# Fitting a minibinder to a mixed polar and nonpolar site

A surface that mixes charged groups with exposed hydrocarbon poses a double problem: a binder must cover the nonpolar patches while compensating any polar group that it deprives of water. The target here, a winged helix-turn-helix domain-containing protein from Natrialbaceae, presented such a surface to a helical minibinder of 83 residues.

Target sequence: MTSDTSATLSPKEADEIQEKLDQGNEHRRNILSALVSAESDTLNTSEIRNRANVPSGSMNHYLVTLTEWGILEETGEREYSQGGGRKARVWRLSEKGEEFVEEYSDALTPPKGAATAERVTALENRIEDLEDETRKRRKTIVEILKVIAESQDKQTQQQVSEIVTNADL

Starting binder: SVLTPEVIEDLLEFVRQVIEAAKDPGFGLQDFDDAMEELGEMLWDKYVKKFSPEEREEMLLFMIDYEAMVRELFQRLARAYAQ

Predicted structure:
């Protein structure tokens, strides 16, 4: 008797998801780990943010892209967060997501392979590129702060000036 | 670049809101985190969902750095206005 072939996770799909997780930062892996370790089948956005230590402005980006990959889903419910305030969307692993984390549990751990000379050189080049990109982003953010400061009181102008001075550009 | 004039205007307006919020001693870091999350959702709905995967990554990395610097500004101002 063969099982239903519907939403079952194929080895190719699992490899693609693992590759995407390996290419990004740790935040998506941390989100999945939070859901795996939860006592309940679900967590709301605020609970995930706190457990995964994800920047709050990035939460929607990660949750929606994990949903697009087919391993996360929104329940449709909303809950008040612990502090009250806005209602948070409630999330769970999809059927594919549960299969992924069960069969490929080491995918939730960052890669730890032994370093080779080629891998070390690749890491050094990537670090330099990331440092350049970070400097460019910080420079743009500093310009945004300077534009706003022009119309603000002296206290705000002083604090922006100190942030600009302390920025490592 | 993902930082079109429209995106930049929205980012500028958020900074203005943060500066005003810092003057209110009842507005704390939890409120900042909630406001930043709302900004992230708004930017996704207006712009980011239509971006290519590469553009989405570019915006994501920018917003991580943006949040960190705006958070520092908020904390500095909140301390200064508490004086």

All structures and changes in binding described here were predicted, and none was measured. Each round mutated the reference, meaning the best binder so far, and only improvements were carried forward.

## Aspartate in place of Glu37, phenylalanine in place of Arg56

Aspartate in place of Glu37, with phenylalanine in place of Arg56, left the binder's predicted hold about as it was. On the binder's second helix, the shorter acid kept the salt bridge to target Arg49 but lost that to Arg86. On the third, Phe56 gave up a bridge to target Glu68 and lay against His61 and Thr65. A new bridge from binder Asp34 to target Arg49 may have helped offset these losses.

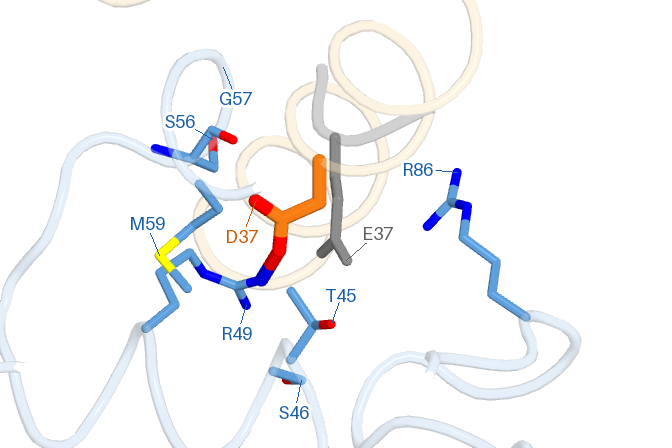
Aspartate (orange) in place of Glu37 (gray), with target residues including Arg49, Ser56 and Arg86 in blue. Each close-up shows one of several predicted models, with close polar atoms joined by dashes; the description keeps to bonds found in a majority of the models.

## Isoleucine in place of Leu12, glutamate in place of Arg76

Were the binder to take on isoleucine in place of Leu12 and glutamate in place of Arg76, the predicted result would be a large loss of binding. Arg76, on the third helix, had paired with target Glu162 and hydrogen-bonded to Gln159; glutamate instead set one negative charge beside another. Repulsion seemed the likelier cause, although Ile12, on the first helix, also lost target Val147, and neither mutation was tested alone.

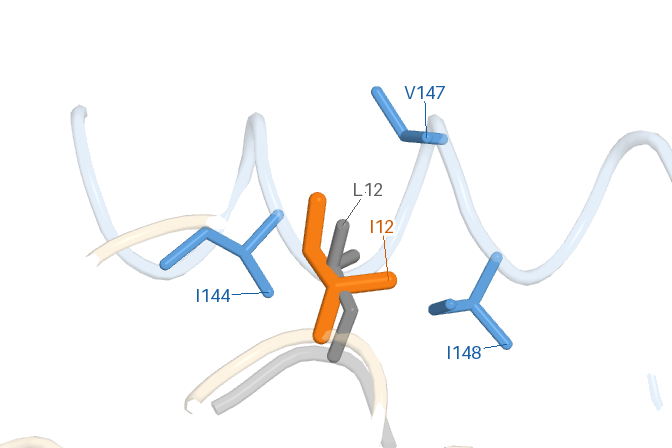
Isoleucine in place of Leu12, with target Ile144, Val147 and Ile148.

## Phenylalanine in place of Glu72

With phenylalanine in place of Glu72, computed affinity stayed roughly level with the reference. Both side chains rested against target Ile163 from the third helix, and the ring found no further partner, suggesting that extra hydrocarbon had little to cover here.

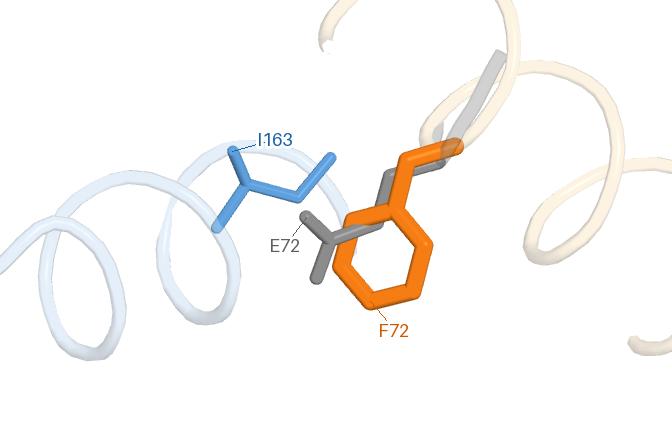
Phenylalanine in place of Glu72, with target Ile163.

## Phenylalanine in place of Tyr81

This variant carried phenylalanine in place of Tyr81; its predicted affinity approximately matched the reference. Removing the hydroxyl near the binder's C-terminus abolished hydrogen bonds to target Asp153 and Thr156, while the ring stayed against Gln155. Those bonds perhaps offered little advantage over bonds to water.

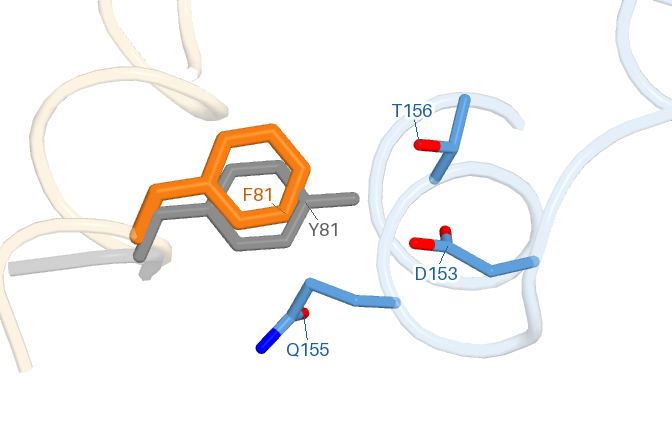
Phenylalanine in place of Tyr81, with target Asp153, Gln155 and Thr156.

## Tyrosine in place of Val48

The binder was given tyrosine in place of Val48, and no net effect on modelled binding followed. Valine, on the second helix, had only grazed target His61. Tyrosine reached it properly, but binder Trp44, Arg56 and Leu60 already met that histidine, possibly leaving little to gain.

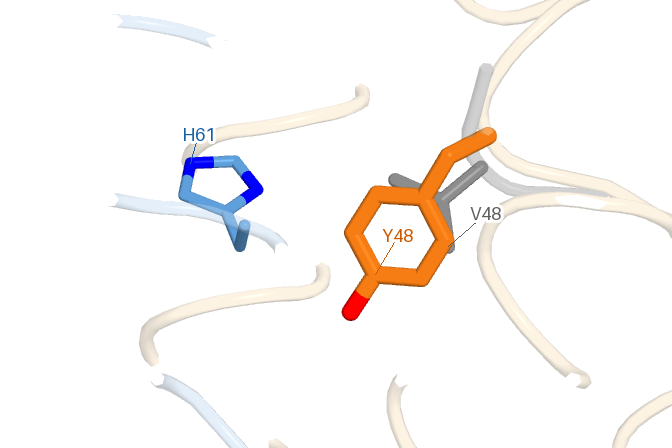
Tyrosine in place of Val48, with target His61.

## Phenylalanine in place of Leu77

Phenylalanine in place of Leu77 was expected to make binding weaker. Leucine, late in the third helix, had sat among target Gln155, Thr156 and Gln159. The ring lost Gln155, and binder Ile19 parted from target Gln152, suggesting that the larger, flatter side chain fitted poorly.

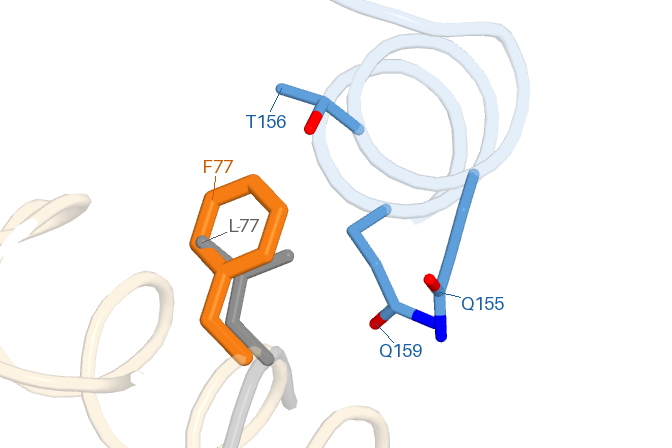
Phenylalanine in place of Leu77, with target Gln155, Thr156 and Gln159.

## Lysine in place of Glu72, alanine in place of Leu77

Lysine in place of Glu72, with alanine in place of Leu77, left the predicted hold far looser. Lysine scarcely reached target Ile163, and alanine retained only a glancing contact with target Gln159. Together with the preceding round, this suggested that position 77 needed leucine's size and shape, although the lysine's share of the loss was unknown.

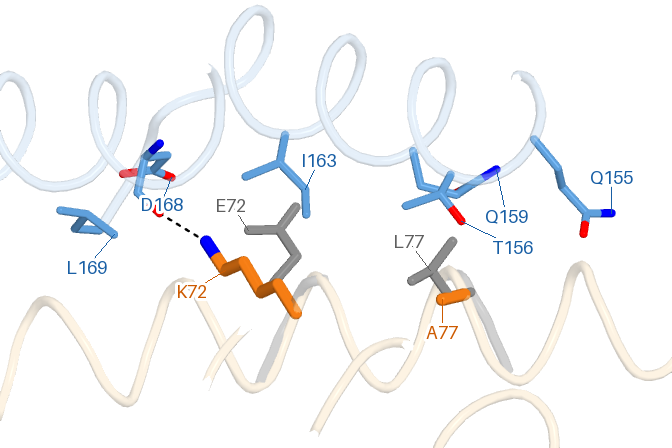
Alanine in place of Leu77 and lysine in place of Glu72, with target Gln155, Thr156, Gln159 and Ile163.

## Phenylalanine in place of Tyr66

When the binder took on phenylalanine in place of Tyr66, the predicted result was an improvement in binding. Either ring, projecting from the third helix, lay against target Ile141. Shedding a hydroxyl beside hydrocarbon may have lowered the cost of displacing water, but the contacts did not explain the gain: none was added, and the bridge from binder Glu37 to target Arg86 was among those lost. This variant became the reference.

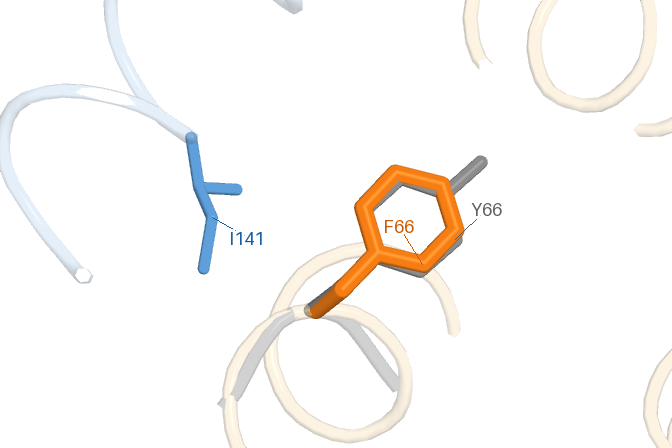
Phenylalanine in place of Tyr66, with target Ile141.

## Alanine in place of Arg56, tyrosine in place of Glu67

With alanine in place of Arg56 and tyrosine in place of Glu67, computed affinity sank below the new reference. Neither replacement kept a lasting contact. Glu67, on the third helix, had hydrogen-bonded to the backbone of target Ser56 and Gly57 at the start of a helix, where free amide groups suit a carboxylate. Losing this probably mattered, but Ala56 also abandoned target His61 and Glu68, so the causes could not be separated.

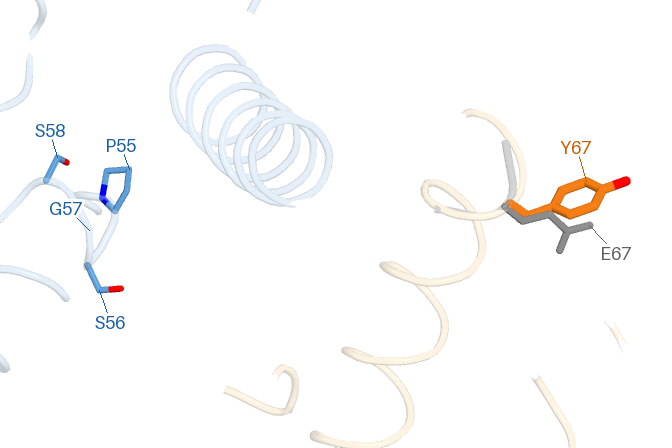
Tyrosine in place of Glu67, with target Pro55, Ser56, Gly57 and Ser58.

## Arginine in place of Ala80

This variant carried arginine in place of Ala80; its predicted affinity decreased relative to the reference. Near the end of the third helix, arginine preserved alanine's contact with target Gln155 and added a hydrogen bond to it. The contacts therefore left the decline unexplained.

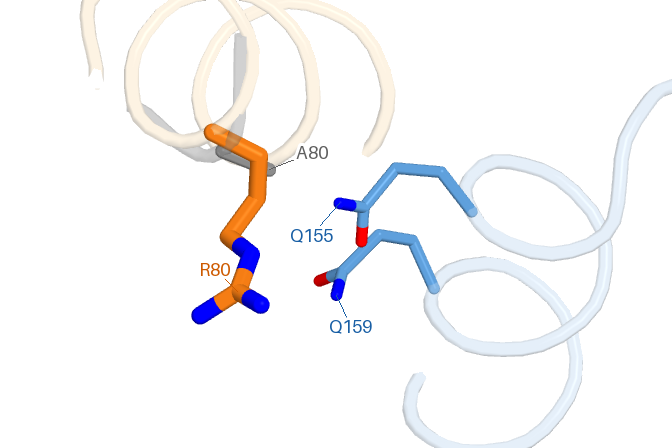
Arginine in place of Ala80, with target Gln155 and Gln159.

## Tyrosine in place of Arg16 and of Phe62

The binder received tyrosine in place of both Arg16 and Phe62, and modelled binding was impaired. On the first helix, Tyr16 only skimmed target Ile148, against which arginine had rested. On the third, Tyr62 kept target Arg137 and Thr140 but lost Ile141. A hydroxyl may have been unwelcome beside that isoleucine, though either mutation could have been responsible.

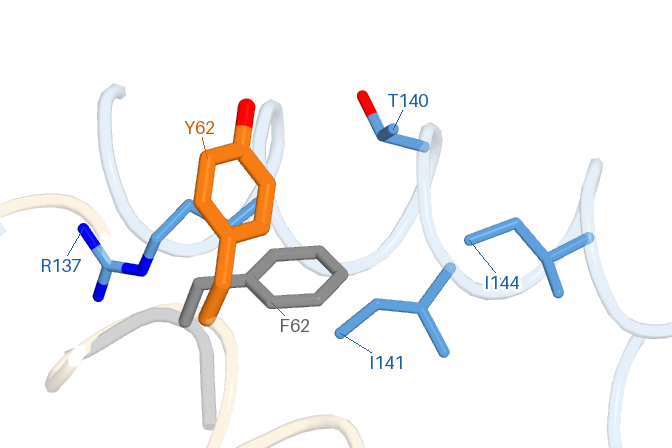
Tyrosine in place of Phe62, with target Arg137, Thr140, Ile141 and Ile144.

## Leucine in place of Phe62 and of Tyr81

There was reason to expect that leucine in place of both Phe62 and Tyr81 made binding weaker. Leu62 retained target Arg137 and Ile141 but lost Thr140, while Leu81 lost the tyrosine's hydrogen bonds and hardly reached target Gln155. Since that hydroxyl had earlier seemed dispensable, the loss of one or both rings was the likelier cause.

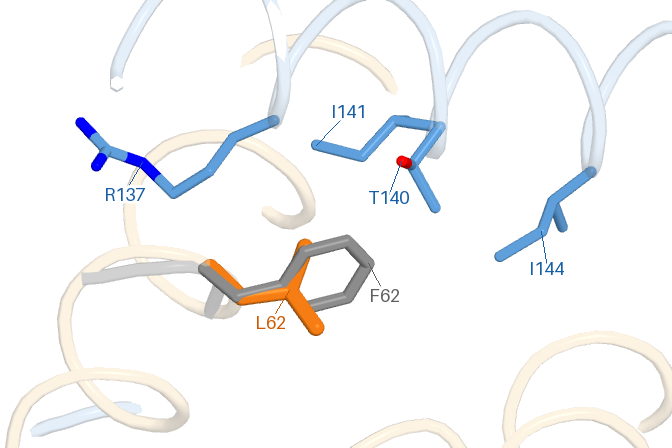
Leucine in place of Phe62, with target Arg137, Thr140, Ile141 and Ile144.

## Histidine in place of Glu37, phenylalanine in place of Leu73

Histidine in place of Glu37, with phenylalanine in place of Leu73, left the predicted hold looser. Both gained contacts: His37 with target Met59 and the Ser56 backbone, and Phe73, on the third helix, with target Leu145 and Gln159. However, binder Asp33 and Glu67 lost hydrogen bonding to target Ser56, and Asp33 its bridge to target Arg49. Disruption of this polar network may have outweighed the added packing.

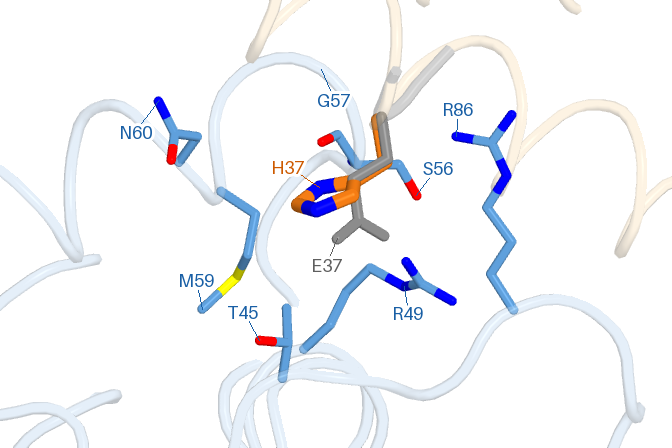
Histidine in place of Glu37, with target Arg49, Ser56, Met59 and Arg86.

## Lysine in place of Arg76

Were the binder to take on lysine in place of Arg76, the predicted result would be a loss of binding. Lysine kept the salt bridge to target Glu162 and still lay along Gln159 and Ile163, but the hydrogen bond to Gln159 disappeared. Charge alone thus appeared insufficient; arginine's broad guanidinium group could serve both polar partners at once.

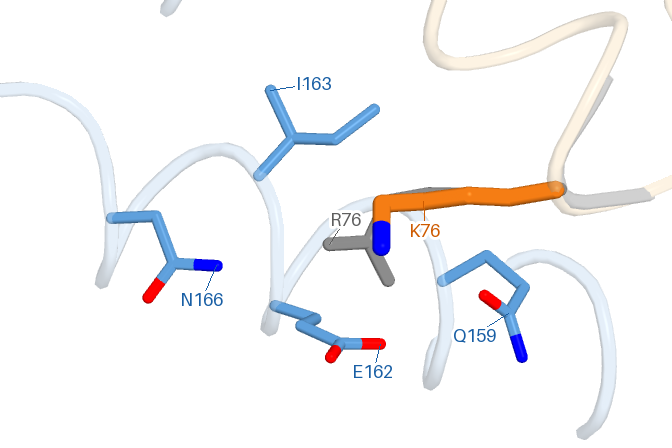
Lysine in place of Arg76, with target Gln159, Glu162 and Ile163.

## Lysine in place of Leu12, phenylalanine in place of Met69

With lysine in place of Leu12 and phenylalanine in place of Met69, computed affinity rose above the reference. Methionine, midway along the third helix, had met target Arg138 and Ile141. The ring kept these and added Val142, Leu145, Ile163 and Ala167, spanning a largely nonpolar groove. Lys12 kept target Ile148 but lost Ile144 and Val147, making Phe69 the more plausible source of the gain, though it was not tested alone. Both mutations passed into the reference.

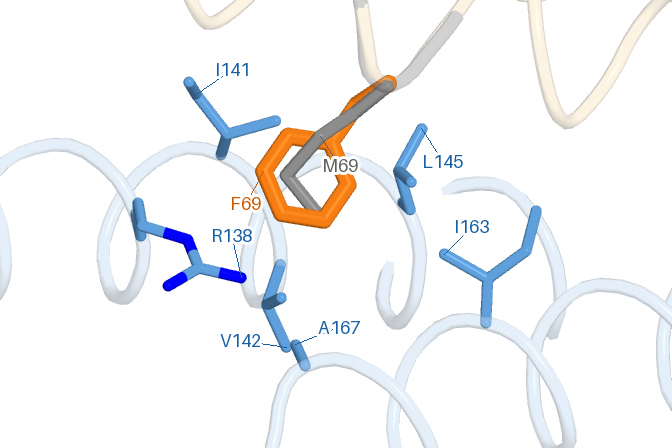
Phenylalanine in place of Met69, with target Arg138, Ile141, Val142, Leu145, Ile163 and Ala167.

## Arginine in place of Ala80, revisited

The updated reference received arginine in place of Ala80; predicted affinity was essentially unchanged. Arginine again lay against target Gln155, now without a hydrogen bond, and binder Tyr81 lost its contact with that glutamine. The contacts did not reveal why the earlier penalty had vanished.

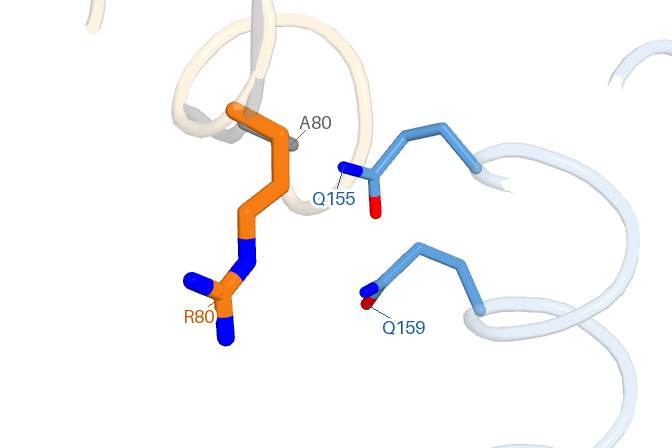
Arginine in place of Ala80, with target Gln155 and Gln159.

## Glutamate in place of Gln30

The binder was given glutamate in place of Gln30, with no net effect on modelled binding. Glutamine, on the second helix, had merely brushed target Arg49 and Ser81, and glutamate was similarly peripheral to Ser81 and Gln82. The new charge formed no salt bridge, which probably explained its lack of effect.

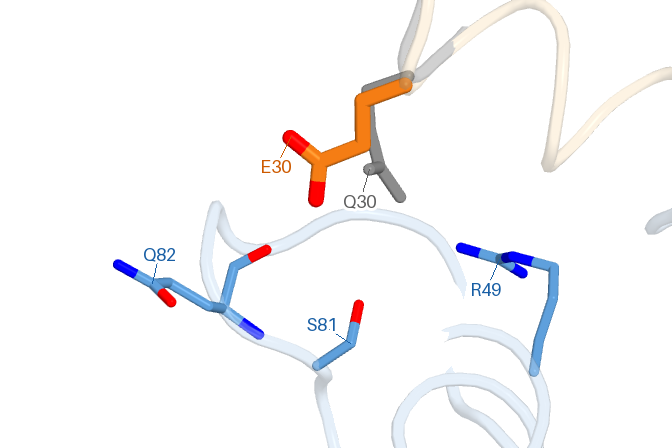
Glutamate in place of Gln30, with target Arg49, Ser81 and Gln82.

## Glutamate in place of Gln30, arginine in place of Ala80

Glutamate in place of Gln30, combined with arginine in place of Ala80, was expected to make binding neither stronger nor weaker. Glu30 only grazed target Gln82 and Gly83, Arg80 stayed against target Gln155, and binder Tyr81 lost its hydrogen bond to target Thr156. Mutations that were separately neutral in this reference remained so together.

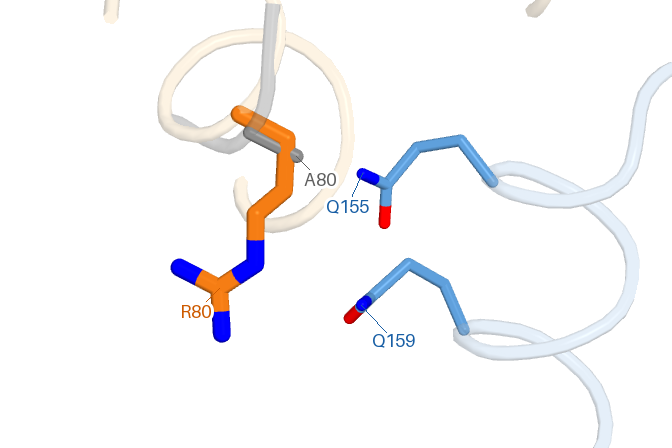
Arginine in place of Ala80, with target Gln155 and Gln159.

## The resulting design and the target's preferences

The best design carried phenylalanine in place of both Tyr66 and Met69, and lysine in place of Leu12. It was predicted to bind better than the starting binder, with a confidently modelled interface.

Final binder: SVLTPEVIEDLKEFVRQVIEAAKDPGFGLQDFDDAMEELGEMLWDKYVKKFSPEEREEMLLFMIDFEAFVRELFQRLARAYAQ

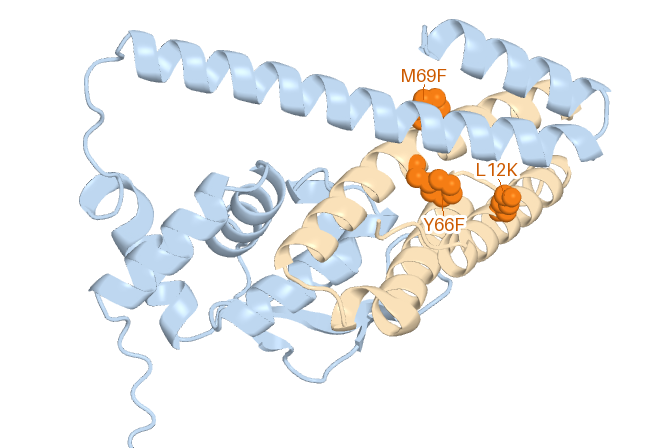
The final complex, with the target pale blue, the binder pale orange and the mutated side chains as orange spheres.

The predictions favored phenylalanine at binder positions 62, 66 and 69, gathered around target Ile141, although only position 66 was tested alone. Further along that helix, they favored leucine at 77 and arginine at 76, the latter facing target Gln159 and Glu162. On the polar side, paired mutations argued for keeping binder Asp33 and Glu67 bonded to the helix beginning at target Ser56.

Larger side chains at binder positions 48, 72 and 80, or an acid at 30, brought no predicted benefit, and the hydroxyl at 81 was dispensable. The predictions argued against a hydroxyl at 66, lysine at 76 and a ring at 77 and, less directly, against an acid at 76, alanine at 77 or removal of the carboxylate at 67.